# Fitting a minibinder to a type 11 methyltransferase

The site on this type 11 methyltransferase from Bacillota posed a problem of mixed chemistry. Its helices presented aromatic and aliphatic side chains among arginines and histidines, while nearby loops offered polar backbone groups. A binder had to cover the nonpolar surface without leaving buried polar groups short of hydrogen-bond partners.

Target sequence: MRREFFNNLADRWDDLVPPGAASKLAEIVAGSGLRKGAHVLDVGCGTGLLVPFLLERAGERGTVTGVDFAAAMVQRAGAKAFGPNVRFVEADVAALPFEPGTFDAVFCNNVLPHLPDKPGALQELNRVLKPGGLLVICHTESREAVNRMHRHIGGPVGADLLPTVEELRQMLQDAGYSVLDLVDGADRFVVRAVKPGTTAPEKVRMYCSDVRRPG

Starting minibinder, 69 residues: MKTEMERILDQLVRVVAAALESGKSMDEVLEELYDVLDASTDKEERIAYKLALLALMGDKGPGAIVEEV

All structures and binding effects described here were computed rather than measured, so however plausible, they remain predictions.

In the starting model, binder helix 1 lay along target F5, R12 and L16, helix 2 met target R148, M149 and H152, and helix 3 bridged these surfaces. The following loop reached target N110 and H114, and helix 4 touched target F5, W13 and V157.

## 1. M5E, D10E

Together, M5E and D10E were predicted to stabilize the complex greatly relative to the start, and both were carried forward. In helix 1, E5 kept the methionine's contact with target F5 and added target M1, while E10 lost the salt bridge to target R12. Binder I8 gained target F5 as I47 lost it, and binder L12 and V16 replaced V13 against target L16. A better seating of helix 1 may explain the gain, but neither mutation could be credited alone.

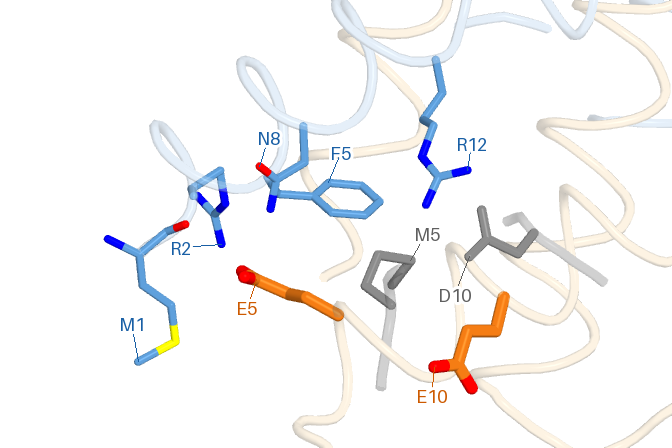
M5E and D10E near target M1, R2, F5, N8 and R12, with old side chains gray, new ones orange and target residues blue. In every panel, a dashed line is a polar contact in that particular model; the text counts only contacts that most of the models share.

## 2. L53F, L54E, G58P

The variant with L53F, L54E and G58P was predicted to destabilize the complex severely and was dropped. No reliable binding arrangement emerged. Previously, L53 and L54 in helix 3 had rested against target M149 and I153, and the backbone of loop residue G58 had hydrogen-bonded to target N110. A carboxylate on that nonpolar patch, or a proline constraining the loop, could each have been costly.

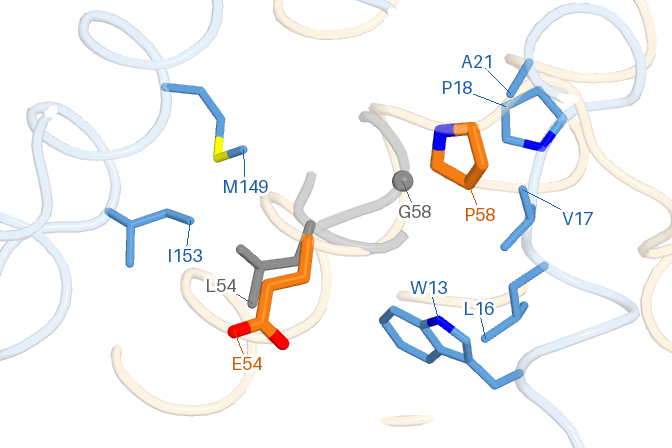
L54E and G58P, laid onto the earlier design's pose, with target W13, L16, P18, M149 and I153.

## 3. L12A

L12A alone was predicted to stabilize the complex and joined the best design so far. The leucine in helix 1 had leaned on target L16, which alanine only grazed. Binder V13 regained that contact, and binder D59 and K60 added packing against target H150 and G44, respectively. Some contacts disappeared, including the hydrogen bond from binder K50 to the backbone of target I153. The smaller side chain may have let the binder settle more favorably overall.

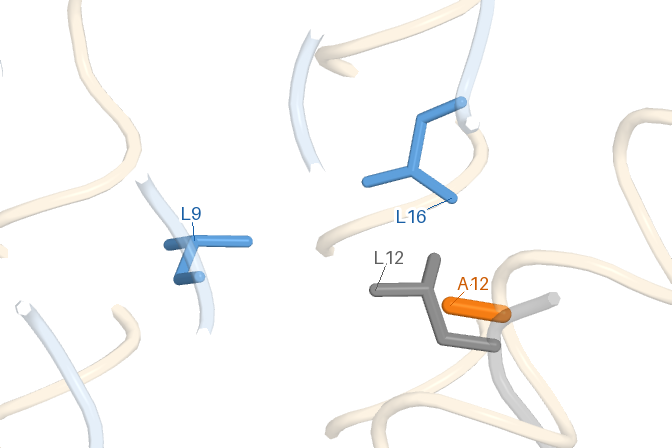
L12A beside target L9 and L16.

## 4. L20Q

With L20Q, predicted stability was essentially unchanged, so leucine stayed. This helix 1 position went from brushing target P19 to lying against target P18, a new contact that brought no evident benefit.

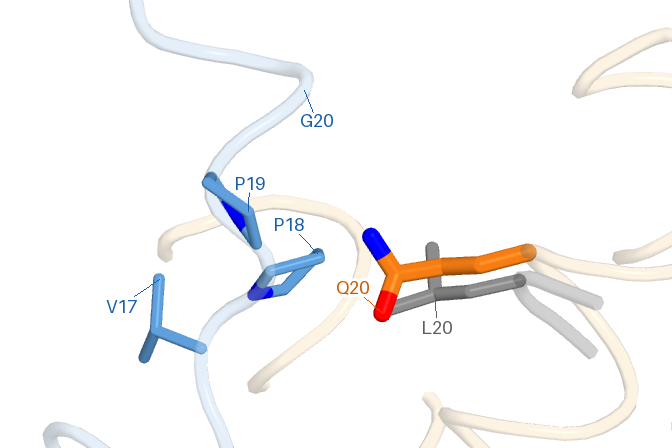
L20Q beside target V17, P18, P19 and G20.

## 5. I8M, L9F, V16E

A large destabilization was predicted for I8M, L9F and V16E, and these helix 1 mutations were discarded. M8 still met target F5. Binder L9 had touched target F5, N8 and L9, whereas F9 met target L9, R12 and L16. E16 placed a charge against target L16, where valine had been a nonpolar match. That mismatch or the bulkier ring may have been responsible.

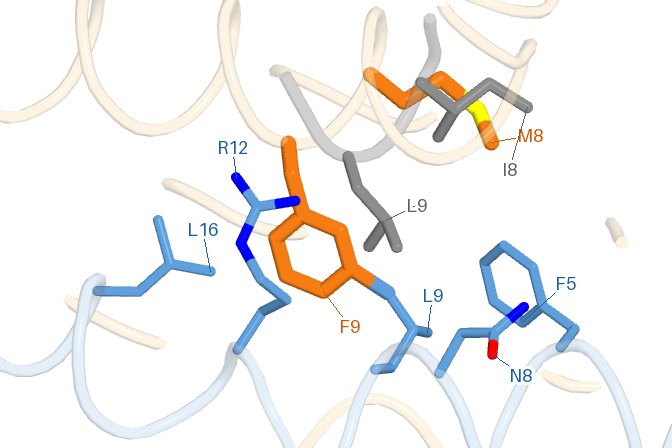
L9F and I8M with target F5, N8, L9, R12 and L16.

## 6. Y34V, A64F, E67D

Combining Y34V, A64F and E67D was predicted to destabilize the complex sharply, and none was kept. The binder could not be placed with confidence. Y34 in helix 2 had covered target R148, M149 and H152 and hydrogen-bonded to the M149 backbone, a role for which valine lacks both reach and a hydroxyl. The helix 4 changes could also have contributed, since A64 had skimmed target P156 and V157, and the E67 backbone had bonded to target R2.

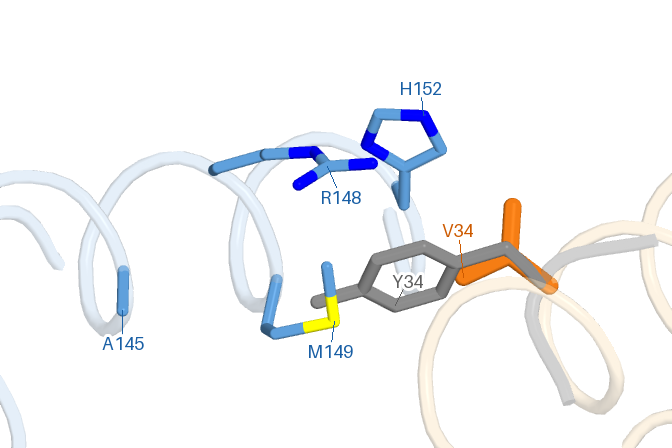
Y34V with target A145, R148, M149 and H152.

## 7. E10D

The reversion E10D left predicted stability about level and was not adopted. Glutamate had made no persistent target contact, whereas aspartate restored the salt bridge to target R12, which binder L9 now also touched. The ion pair may have repaid little more than the cost of displacing water.

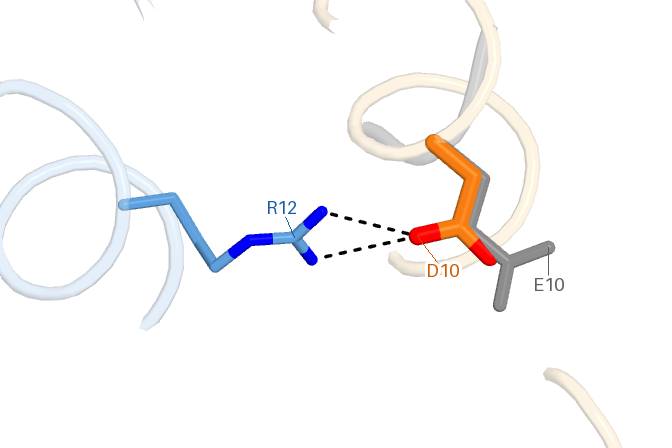
E10D beside target R12.

## 8. E5P, D59F, V69L

E5P, D59F and V69L were predicted to destabilize the complex greatly and were set aside. P5 and the terminal L69 both retained contact with target F5. In the loop, D59 had hydrogen-bonded to target H114 and H150. F59 still packed there and made a backbone hydrogen bond to target W13, but its ring could not replace the bonds to the histidines, the likeliest source of the loss.

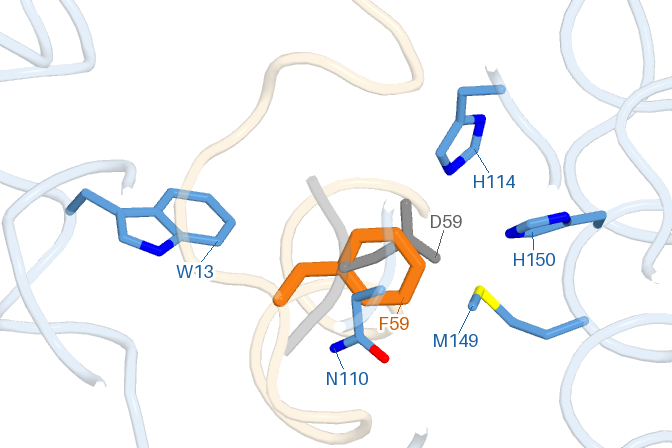
D59F among target W13, N110, H114, M149 and H150.

## 9. E5G, L37Q, L51I

Little change in stability was predicted for E5G, L37Q and L51I, so the best design so far stood. G5 nearly lost target F5, Q37 in helix 2 gained a hydrogen bond to target H152, and position 51 in helix 3 switched from target L9 to F5. These effects may have been small or may have cancelled.

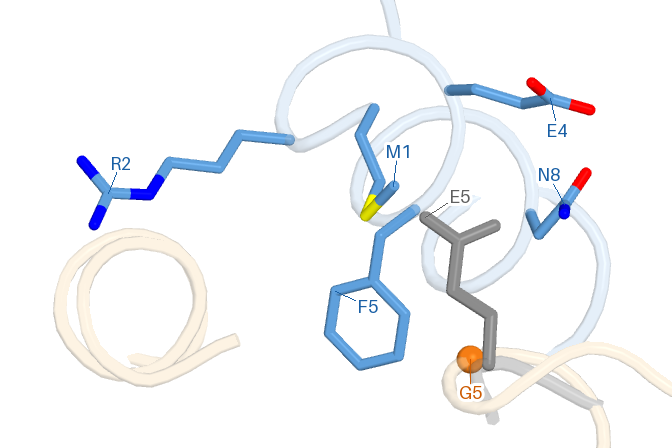
E5G with target M1, R2, E4, F5 and N8.

## 10. L56N, D59Y, E67G

The mutations L56N, D59Y and E67G were predicted to destabilize the complex strongly and were rejected. The binder shifted on the target. Y59 kept a hydrogen bond to target H150 but lost H114, N56 came against target P18, and G67 lost the backbone bond to target R2. Binder I8 and V16 also left target F5 and L16. As in variant 8, an aromatic ring seemed a poor substitute for D59, though it was not tested alone.

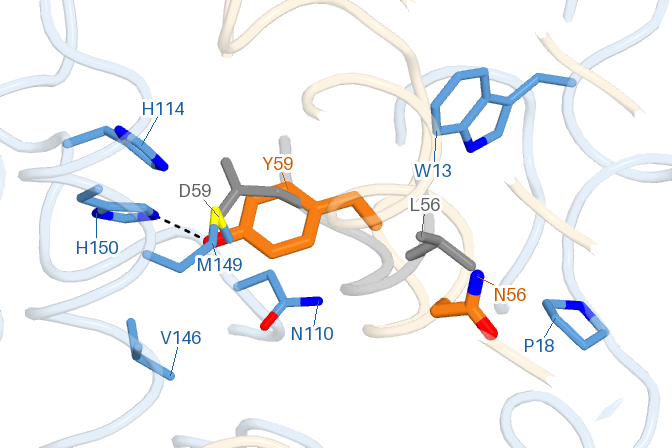
D59Y and L56N with target W13, P18, N110, H114, M149 and H150.

## 11. E5P, V13I

Pairing E5P with V13I made no appreciable difference to predicted stability, and neither was retained. P5 touched target M1 as well as F5, and the larger I13 reached target R12 as well as L16. Proline thus appeared tolerable this early in helix 1, making it a less likely cause of the loss in variant 8.

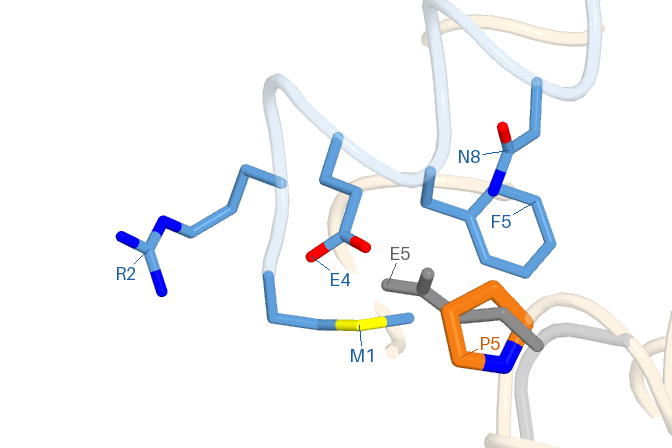
E5P with target M1, R2, E4, F5 and N8.

## 12. E10D, D38E, I65V

The set E10D, D38E and I65V was predicted to stabilize the complex and was carried forward. D10 recovered the salt bridge to target R12. In helix 2, E38 kept the hydrogen bond to target H152 and, being a methylene longer, also packed against it. In helix 4, V65 only grazed target I153 and V157, where isoleucine had rested on V157. Since E10D alone had been neutral, the fuller contact with H152 was a plausible explanation, although no variant isolated it.

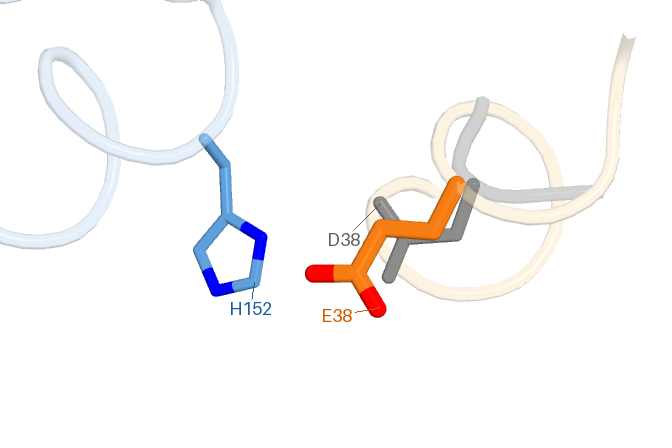
D38E beside target H152.

## 13. K50I

On its own, K50I was predicted to destabilize the complex severely, so lysine remained in helix 3. Isoleucine still touched target I153 but could not hydrogen-bond to its backbone. Farther away, binder M57 and K60 lost their backbone bonds to target N110. Variant 3 had improved despite losing the I153 bond, so the disturbance of the loop may have mattered more.

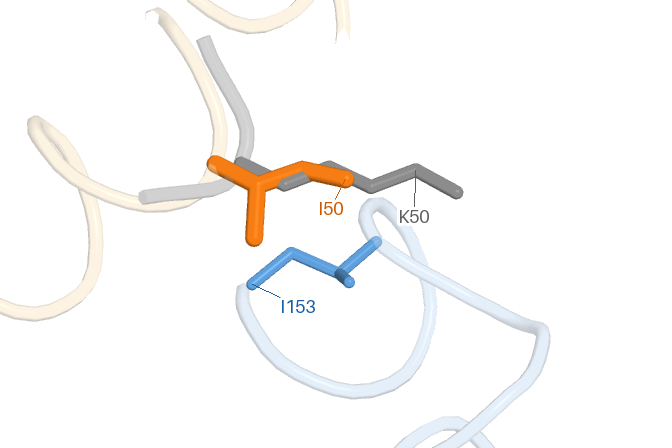
K50I beside target I153.

## 14. D10E, Y34H, D59L

For D10E, Y34H and D59L, the prediction was a far less stable complex, and the variant was dropped. It yielded no trustworthy arrangement to inspect. Leucine could not reproduce the hydrogen bonds from binder D59 to target H114 and H150, and histidine probably fell short of tyrosine's reach to the target M149 backbone. D10E was a weaker suspect, given variant 7.

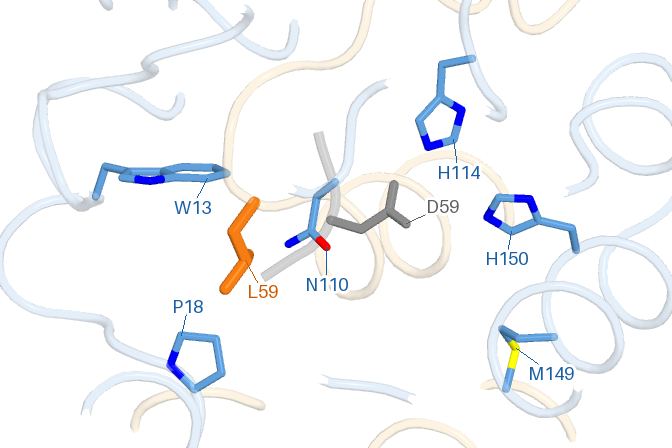
D59L with target W13, P18, N110, H114, M149 and H150.

## 15. Y34T, L54W

Y34T with L54W was predicted to destabilize the complex greatly, and neither was kept. The binder's placement was again uncertain. Threonine would remove the aromatic cover over target R148, M149 and H152, while tryptophan might crowd the spot where binder L54 had met target M149 and I153.

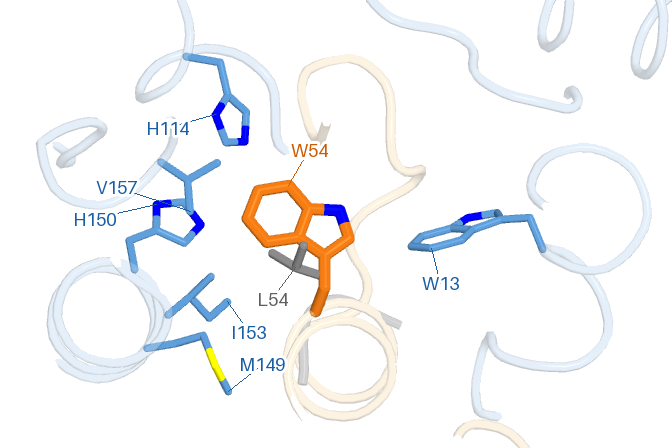
L54W with target W13, H114, M149, H150, I153 and V157.

## 16. L53F, A55L, G63Q

Introducing L53F, A55L and G63Q gave a large predicted destabilization, and all were discarded. F53 kept target M149 and I153, L55 added target L9 to W13 and L16, and Q63 in helix 4 made only glancing contacts. Elsewhere, binder E38 lost its hydrogen bond to target H152, and binder V69 left target F5. Extra bulk in helix 3 may have disturbed the fit, but the contacts did not clearly explain so large a loss.

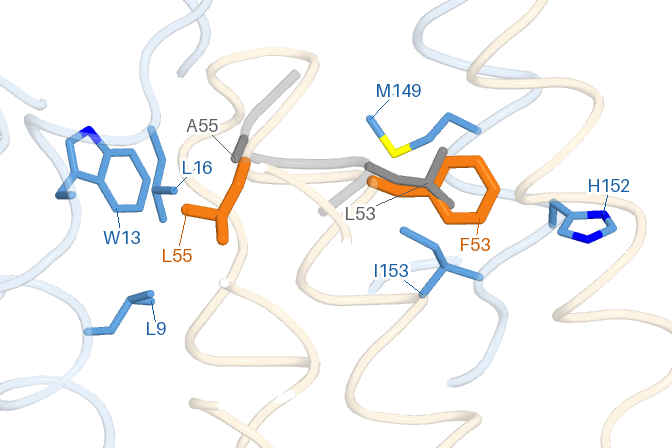
A55L and L53F with target L9, W13, L16, M149, H152 and I153.

## The final design and what the predictions favor

Variant 12 was the best overall, differing from the start by M5E, L12A, D38E and I65V. Its interface was modelled with confidence, and its complex was predicted to be far more stable than the starting one.

Final sequence: MKTEEERILDQAVRVVAAALESGKSMDEVLEELYDVLEASTDKEERIAYKLALLALMGDKGPGAVVEEV

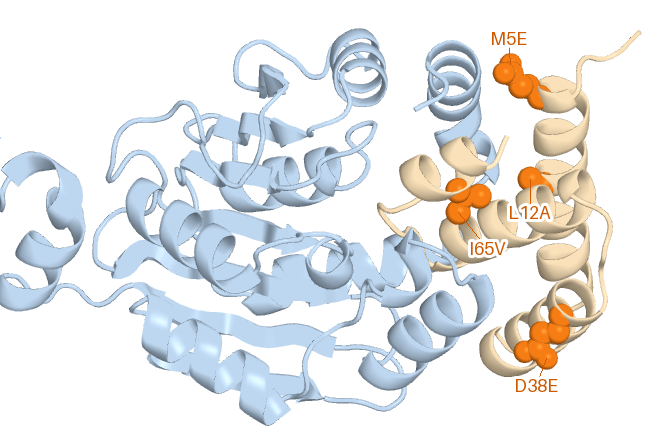
The final complex, with the target pale blue, the binder pale orange and side chains that differ from the start as orange spheres.

The predictions favored a binder loop at positions 57–60 that hydrogen-bonds through its backbone to target N110, with D59 pairing with target H114 and H150 and K60 reaching the backbone of target G44 and N109. Along target R148–I153, they favored tyrosine at binder position 34, lysine at 50, leucines at 53 and 54, and probably glutamate at 38. Facing target F5, W13 and L16, the preferred binder surface was aliphatic: I8, L9, V13, V16 and A55, with a small alanine at 12. Binder positions 5, 10 and 20 tolerated some variety.

The clearest change to avoid was K50I. With less certainty, because the mutations came in groups, the predictions also disfavored hydrophobic or aromatic replacements for D59, smaller residues at 34, proline at 58, more bulk in helix 3, and carboxylates against the target's nonpolar patches.